The target is a HipA N-terminal domain-containing protein from Gammaproteobacteria.

Target sequence: MGRKVNVFMFGKLAGTIEEFNDQFAFTYSDNYKGKSVSLSLPIAQKTHLSKELHPYFTGLIPEGWLKKRFSEIQKIDERDTFGLLSANGADLLGAITVLPYVREHDSAKQVINT

Starting binder sequence: MTEEEIEKIVDKLVRELAKNGIIPEDYTEEEVKEEFKRAFEQIRETGGSSQLRMLYKLMRLEGMEEFAKLLKQQ

Predicted starting complex, target first:
Amino acid sequence: MGRKVNVFMFGKLAGTIEEFNDQFAFTYSDNYKGKSVSLSLPIAQKTHLSKELHPYFTGLIPEGWLKKRFSEIQKIDERDTFGLLSANGADLLGAITVLPYVREHDSAKQVINT
Amino acid sequence: MTEEEIEKIVDKLVRELAKNGIIPEDYTEEEVKEEFKRAFEQIRETGGSSQLRMLYKLMRLEGMEEFAKLLKQQ
């Protein structure tokens, strides 16, 4: 059973990240009209598959000793980069927010309530 | 911020983290100091640091609210 989260850019739903089997998929929302999330995730390509969590997203999580401490407190394996992103997605610096998956119709409430 | 100001803030933060038992066993205080120095230098260069934002969250989770306010001012 795969995990799934919503990805917002500047408060607008940009897409989802879904874990399944041995890979991850970042998929842009059909209704997203903003800029590409990253130059390495061009909006012209609807779905971006990768064996591991895409490097852009892994760059948003705690590193070094902070990763170790968050791993201990949150009880998430240091190697589970998707889990660390999910657990800390509301507290990221910059344009990106990662929140629990809900249907797109309901996603506007996620940003307002955070 | 000058390098001297960064060093003083980092020393204080690392001392408080150690006092509260937050530094993981496989990291030395000096290793943590160096990570903080780099994070503060990033603020000087770009106006923000994702690692300091995560440290702020960590301090709140650990009940270190007074010291978390020092990071918020940066």

Nothing here is measured: every structure and every effect on binding is a computed prediction.

## Mutant 1: E62M

For the E62M mutant, we'd expect binding on par with the template, meaning the best design so far, here the starting binder. In binder helix 3, Glu62 forms a salt bridge with the target's Arg69, whereas methionine packs against the target's Ile73. Binder Ile22 gains a backbone hydrogen bond to Arg69, while binder Gln51 and Leu55 lose some contacts. These changes may cancel, and Glu62 stays.

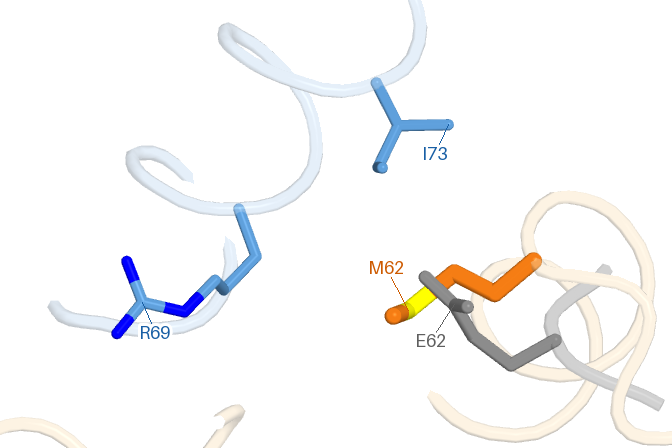
E62M beside target Arg69 and Ile73, with the old side chain gray, the new one orange and target residues blue. Throughout, dashed lines are the polar contacts of just the one model drawn; a bond that most other predictions lack is treated as absent in the text.

## Mutant 2: P24E

When P24E is introduced, predicted binding holds steady. Pro24, in the binder's first loop, rests on the target's Trp65 and Lys68. Glutamate leaves Trp65, keeps Lys68 and pairs with target Arg69, but also approaches the negative Glu72. Repulsion and lost packing plausibly offset the new salt bridge, so the template is unchanged.

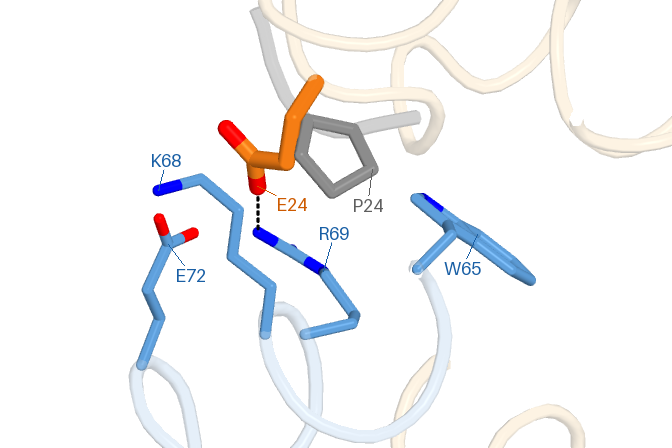
P24E with target Trp65, Lys68, Arg69 and Glu72.

## Mutant 3: M54V and E62W

With M54V and E62W included, the binder is predicted to underperform the template. Both lie in helix 3, where Met54 reaches the target's Pro62, Phe70, Asp91 and Leu92, and Glu62 pairs with its Arg69. The mutant has no reliable docked structure. Valine may be too short or tryptophan too bulky, but their effects cannot be separated, and neither is kept.

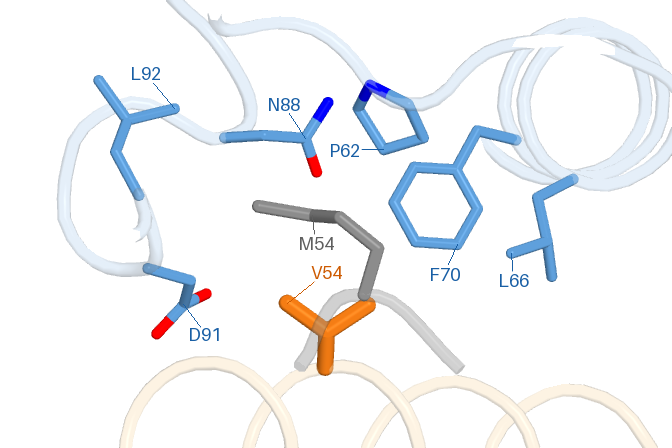
M54V among target Pro62, Leu66, Phe70, Asn88, Asp91 and Leu92.

## Mutant 4: D26W and Q51N

Relative to the template, D26W with Q51N weakens the predicted association. The binder's loop residue Asp26 forms a salt bridge with target Lys68, while its Gln51, in helix 3, lies against target Pro62, Glu63 and Leu66 and hydrogen-bonds to the Glu63 backbone. Tryptophan removes the charge, and asparagine shortens the amide's reach. Either could matter, but the mutant's placement is too uncertain to tell, and both are dropped.

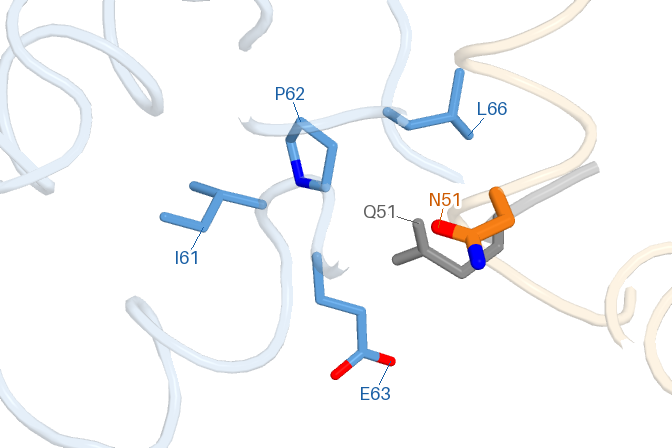
Q51N near target Ile61, Pro62, Glu63 and Leu66.

## Mutant 5: D26E and M54H

Assessed with D26E and M54H, the binder outperforms the template in predicted binding. Glu26 preserves the salt bridge to target Lys68. His54 retains the target's Pro62 and Phe70, exchanges Asp91 and Leu92 for Ile61, and hydrogen-bonds to the Leu60 backbone. Binder Tyr27 loses its bond to the target's Trp65 backbone.

A ring that both packs and satisfies an exposed backbone group is an appealing explanation, although the longer acid at position 26 may contribute too. Both replacements enter the template.

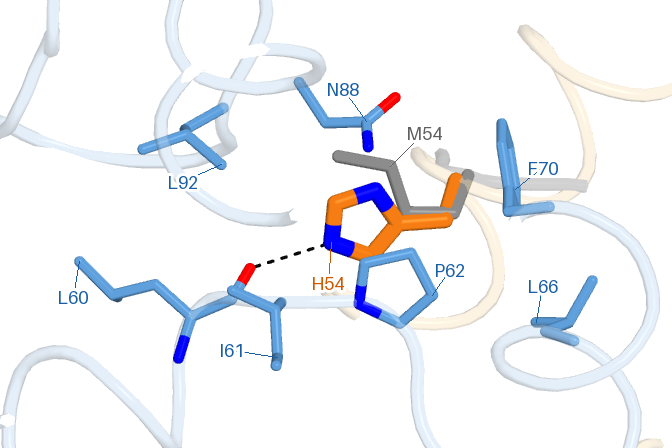
M54H among target Leu60, Ile61, Pro62, Leu66, Phe70, Asn88 and Leu92.

## Mutant 6: S49V

For the S49V mutant, we'd expect much weaker binding than the template's. Ser49, in the binder loop before helix 3, only grazes target Leu93, and the mutant cannot be placed with confidence. So slight a contact does not explain the loss. Branched valine may disfavor the turn this loop needs, and serine is retained.

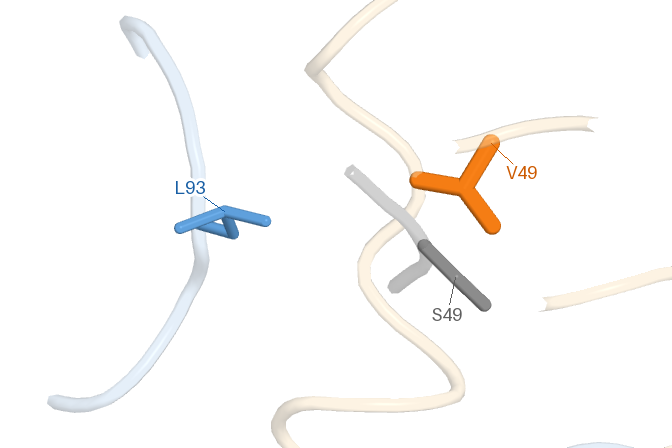
S49V next to target Leu93.

## Mutant 7: Y27L and G48V

When Y27L and G48V are introduced, predicted binding declines. In the binder's loops, Tyr27 covers the target's Gly64 and Trp65, and Gly48 just brushes its Leu93. No dependable binding mode emerges. Leucine lacks the flat aromatic face, and valine restricts a backbone that glycine leaves flexible, so either could be responsible. Neither is carried forward.

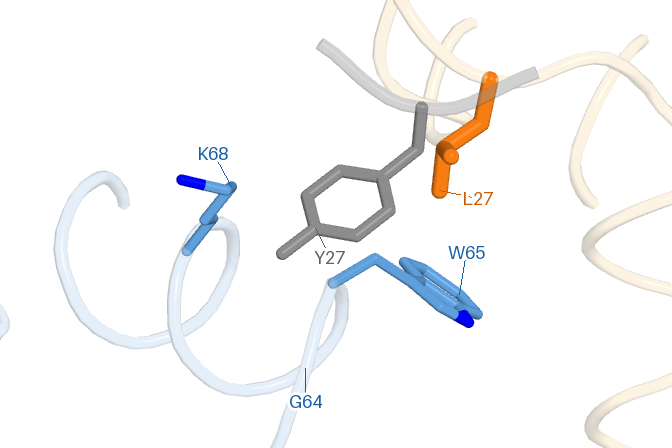
Y27L with target Gly64, Trp65 and Lys68.

## Mutant 8: Y27S and Q51I

As long as Y27S and Q51I are included, the binder is expected to fall far below the template. Serine removes the ring that lies on target Gly64 and Trp65. Isoleucine cannot supply the side-chain hydrogen bonding of binder Gln51, which in this template engages the backbone of target Ile61 and Glu63. With the complex poorly defined, both are plausible causes, and the pair is discarded.

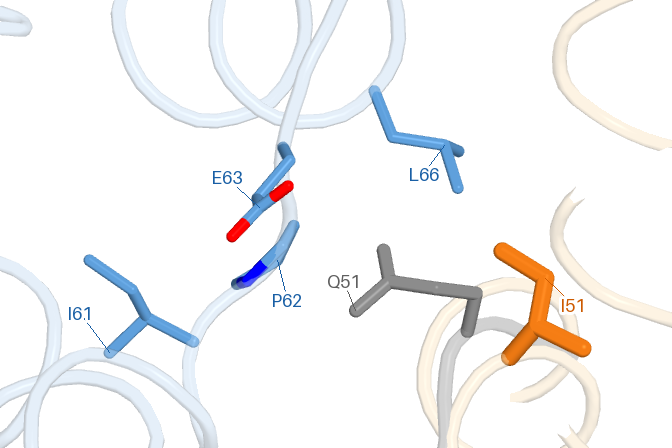
Q51I near target Ile61, Pro62, Glu63 and Leu66.

## Mutant 9: L17F and R53K

Relative to the template, L17F with R53K leaves the predicted association about the same. In binder helix 1, phenylalanine meets target Trp65 as leucine does. In helix 3, Arg53 hydrogen-bonds to the target's Asp91 backbone and touches Leu93, while lysine gives up that bond and lies along Asp91, Leu92 and Leu93. These conservative replacements seem tolerated together, but the template keeps Leu17 and Arg53.

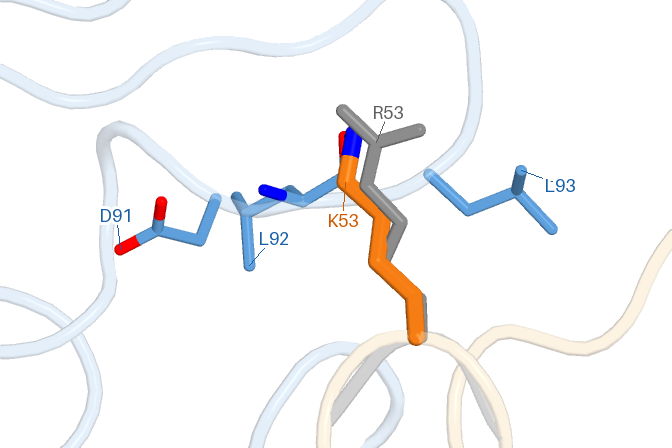
R53K beside target Asp91, Leu92 and Leu93.

## Mutant 10: E25K and E29Q

Assessed with E25K and E29Q, the binder is predicted to outperform the template. Neither position, in the first loop and helix 2 respectively, touches the target consistently before or after. Nearby, binder Pro24 gains packing on target Arg69, and binder Glu26 moves close to the like-charged target Glu72.

These contacts offer no clear explanation. Thinning a cluster of acids might settle the loop or improve longer-range electrostatics. Both replacements join the template.

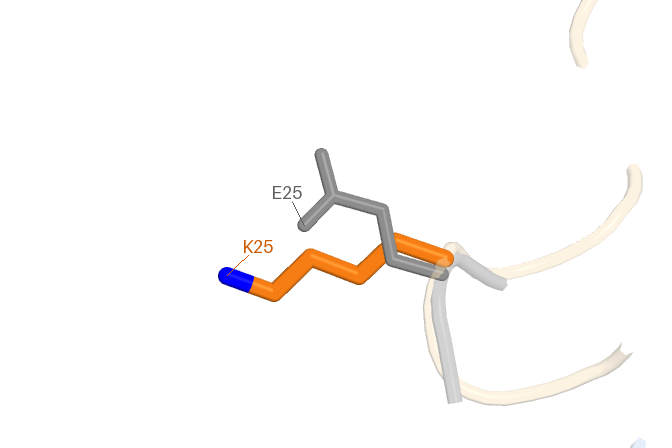
E25K, with no target residue close enough to be drawn.

## Mutant 11: Y27F and L58F

For the mutant carrying Y27F and L58F, we'd expect far weaker binding than the template's. Binder Tyr27, over target Gly64 and Trp65, loses only its hydroxyl. Leu58 in helix 3, already fitted among the target's Trp65, Leu66, Arg69 and Phe70, becomes a larger, rigid ring. Crowding there is a reasonable guess, but no trustworthy arrangement is obtained, and the hydroxyl may also matter. Both are set aside.

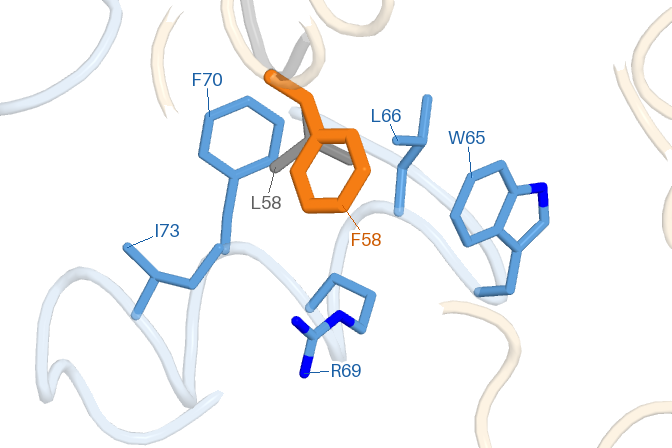
L58F among target Trp65, Leu66, Arg69, Phe70 and Ile73.

## Mutant 12: P24M

When P24M is introduced, predicted binding declines sharply. Binder Pro24 now packs against target Trp65, Lys68 and Arg69, and methionine trades Trp65 for Glu72. Binder Ile22 and Tyr27 gain contacts, but binder Arg53 and Leu61 lose the target's Leu93 and Ile73, respectively.

Glutamate also gave up proline's rigidity and its Trp65 contact, without penalty in an earlier template. Perhaps its salt bridge compensated in a way methionine cannot. Pro24 stays.

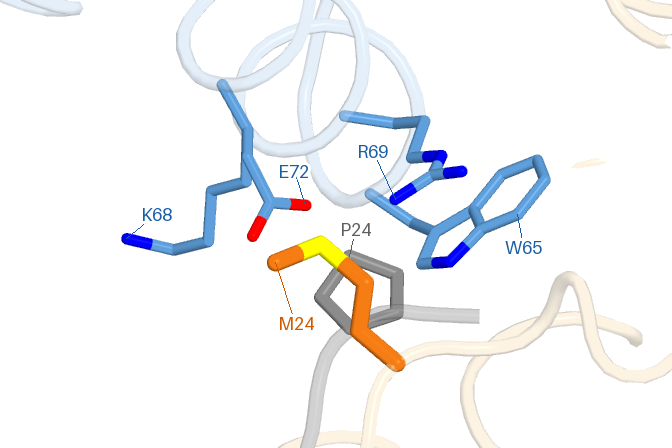
P24M with target Trp65, Lys68, Arg69 and Glu72.

## Mutant 13: K57E

With K57E included, the binder is expected to underperform the template. From helix 3, Lys57 lays its chain on target Phe70, forms a salt bridge with Asp91, and hydrogen-bonds to Asn88 and the Ala87 backbone. Glutamate keeps only the Phe70 packing. Binder Arg53 picks up a salt bridge to Asp91, apparently too little to replace the lysine's polar network. The template keeps Lys57.

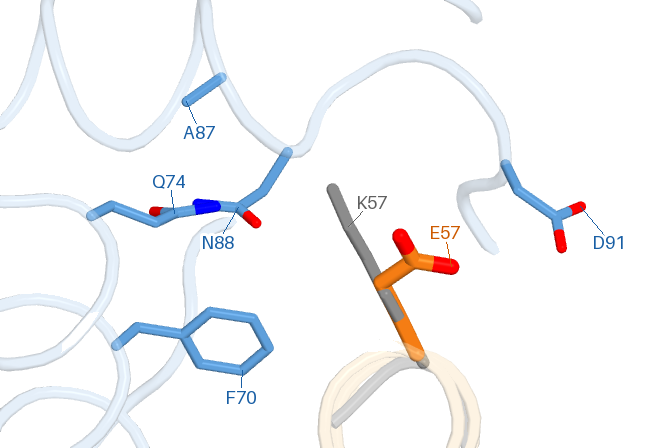
K57E with target Phe70, Gln74, Ala87, Asn88 and Asp91.

## Mutant 14: F36N

Relative to the template, F36N greatly strengthens the predicted association. Phe36 in binder helix 2 packs against target Trp65, which asparagine hardly reaches. Binder Glu35 now hydrogen-bonds to the Trp65 backbone instead of its side chain and packs on target Gly64, while binder Tyr27 gains target Lys68. Binder Pro24 loses Trp65, and binder Gln51 loses target Leu66.

Removing the bulky ring may let neighboring residues settle more closely around Trp65, so a hydrophobic contact is not necessarily worth keeping. Asn36 enters the template.

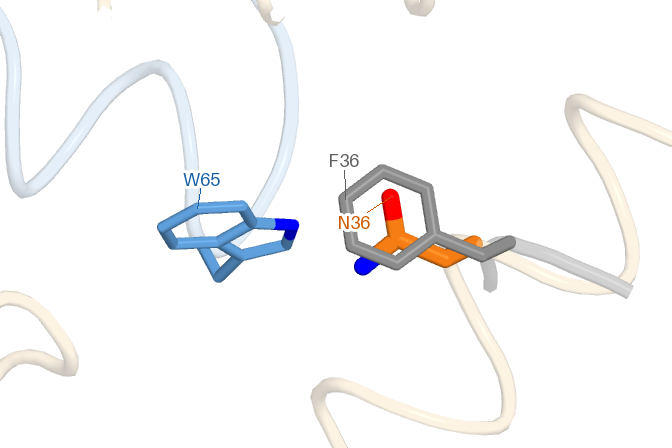
F36N next to target Trp65.

## Mutant 15: I22D

Assessed with I22D, the binder underperforms the template in predicted binding. Ile22, in the first loop, packs against target Arg69, and aspartate turns that contact into a salt bridge. Meanwhile, binder Leu58 and Leu61 lose the target's Leu66 and Ile73, respectively. Arg69 already has binder Glu62 as a partner, so another acid may add less than the lost nonpolar packing costs. Ile22 remains.

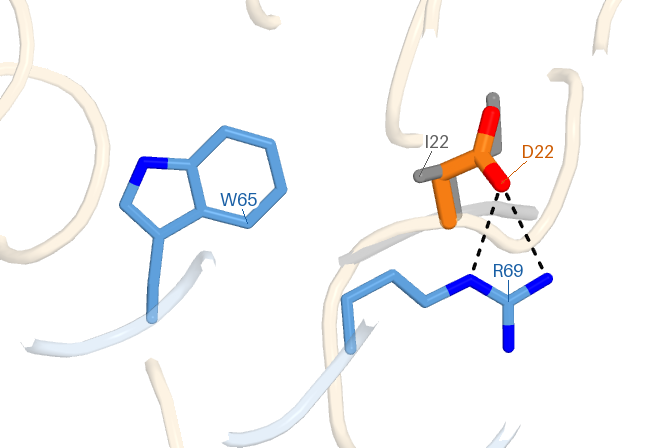
I22D near target Trp65 and Arg69.

## Mutant 16: V32F and E62I

For the mutant with V32F and E62I, we'd expect binding far below the template's. In binder helix 2, Phe32 contacts target Trp65 as valine does. Ile62 surrenders the salt bridge to target Arg69 and scarcely meets Ile73. Binder Asn36 gains contacts with Trp65 and Ser50 bonds to the target's Leu93 backbone, but binder Tyr27 comes off target Gly64 and Lys68.

Methionine lost the same salt bridge harmlessly in the starting binder, so crowding by Phe32 or a poor fit of isoleucine seems likelier, though neither is isolated. Both are dropped.

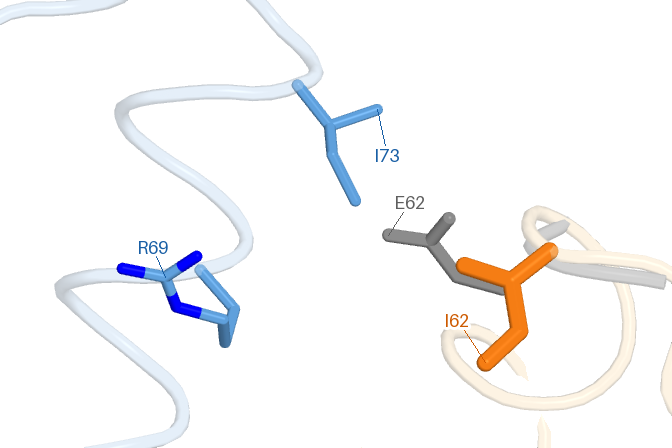
E62I beside target Arg69 and Ile73.

## Mutant 17: L55F

When L55F is introduced, predicted binding falls steeply. Leucine and phenylalanine at this helix 3 position both pack against target Trp65 and Leu66, and the only loss is binder Arg53's contact with target Leu92. The contacts say little about so large a drop, though the ring may be too big for the space. Leu55 is kept.

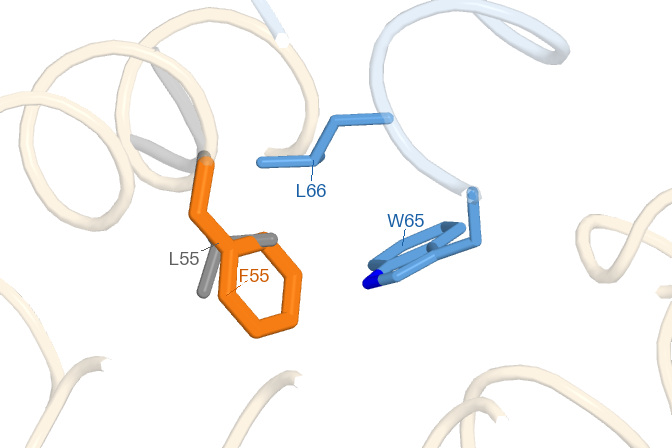
L55F against target Trp65 and Leu66.

## What the predictions favor

The best design overall is mutant 14, which carries E25K, D26E, E29Q, F36N and M54H. It has a confidently modelled interface and is predicted to bind much better than the starting binder.

Final binder sequence: MTEEEIEKIVDKLVRELAKNGIIPKEYTQEEVKEENKRAFEQIRETGGSSQLRHLYKLMRLEGMEEFAKLLKQQ

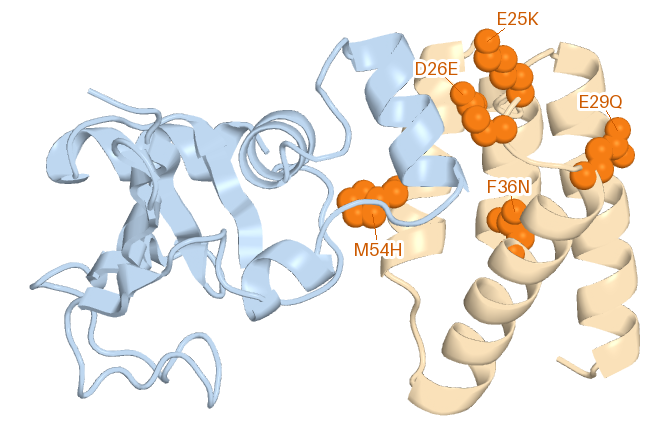
The whole final complex, with the target pale blue, the binder pale orange and side chains that differ from the start as orange spheres.

The predictions favor a close, uncrowded fit around the target's Trp65. Binder Leu17, Tyr27, Val32, Glu35, Leu55 and Leu58 surround it, with the smaller, polar asparagine preferred to phenylalanine at position 36. Phenylalanine is disfavored at 55 and appears in poorer double mutants at 32 and 58, although it seems tolerated at 17. Every mutant lacking Tyr27 fares worse, always alongside a second replacement.

Along helix 3, the favored design offers polar partners to the target's backbone: Gln51 for Ile61 and Glu63, and His54 for Leu60. A positive side chain at binder position 57 suits the target's Ala87, Asn88 and Asp91, and an acid there is best avoided.

The target's Lys68 and Arg69 pair with binder Glu26 and Glu62, though the latter salt bridge appears replaceable. Further acids at binder positions 22 and 24 bring no predicted gain, and removing those at 25 and 29 together helps. In the binder's loops, the predictions favor keeping nonpolar Ile22, Pro24 and small Ser49, and avoiding methionine at 24 and valine at 49.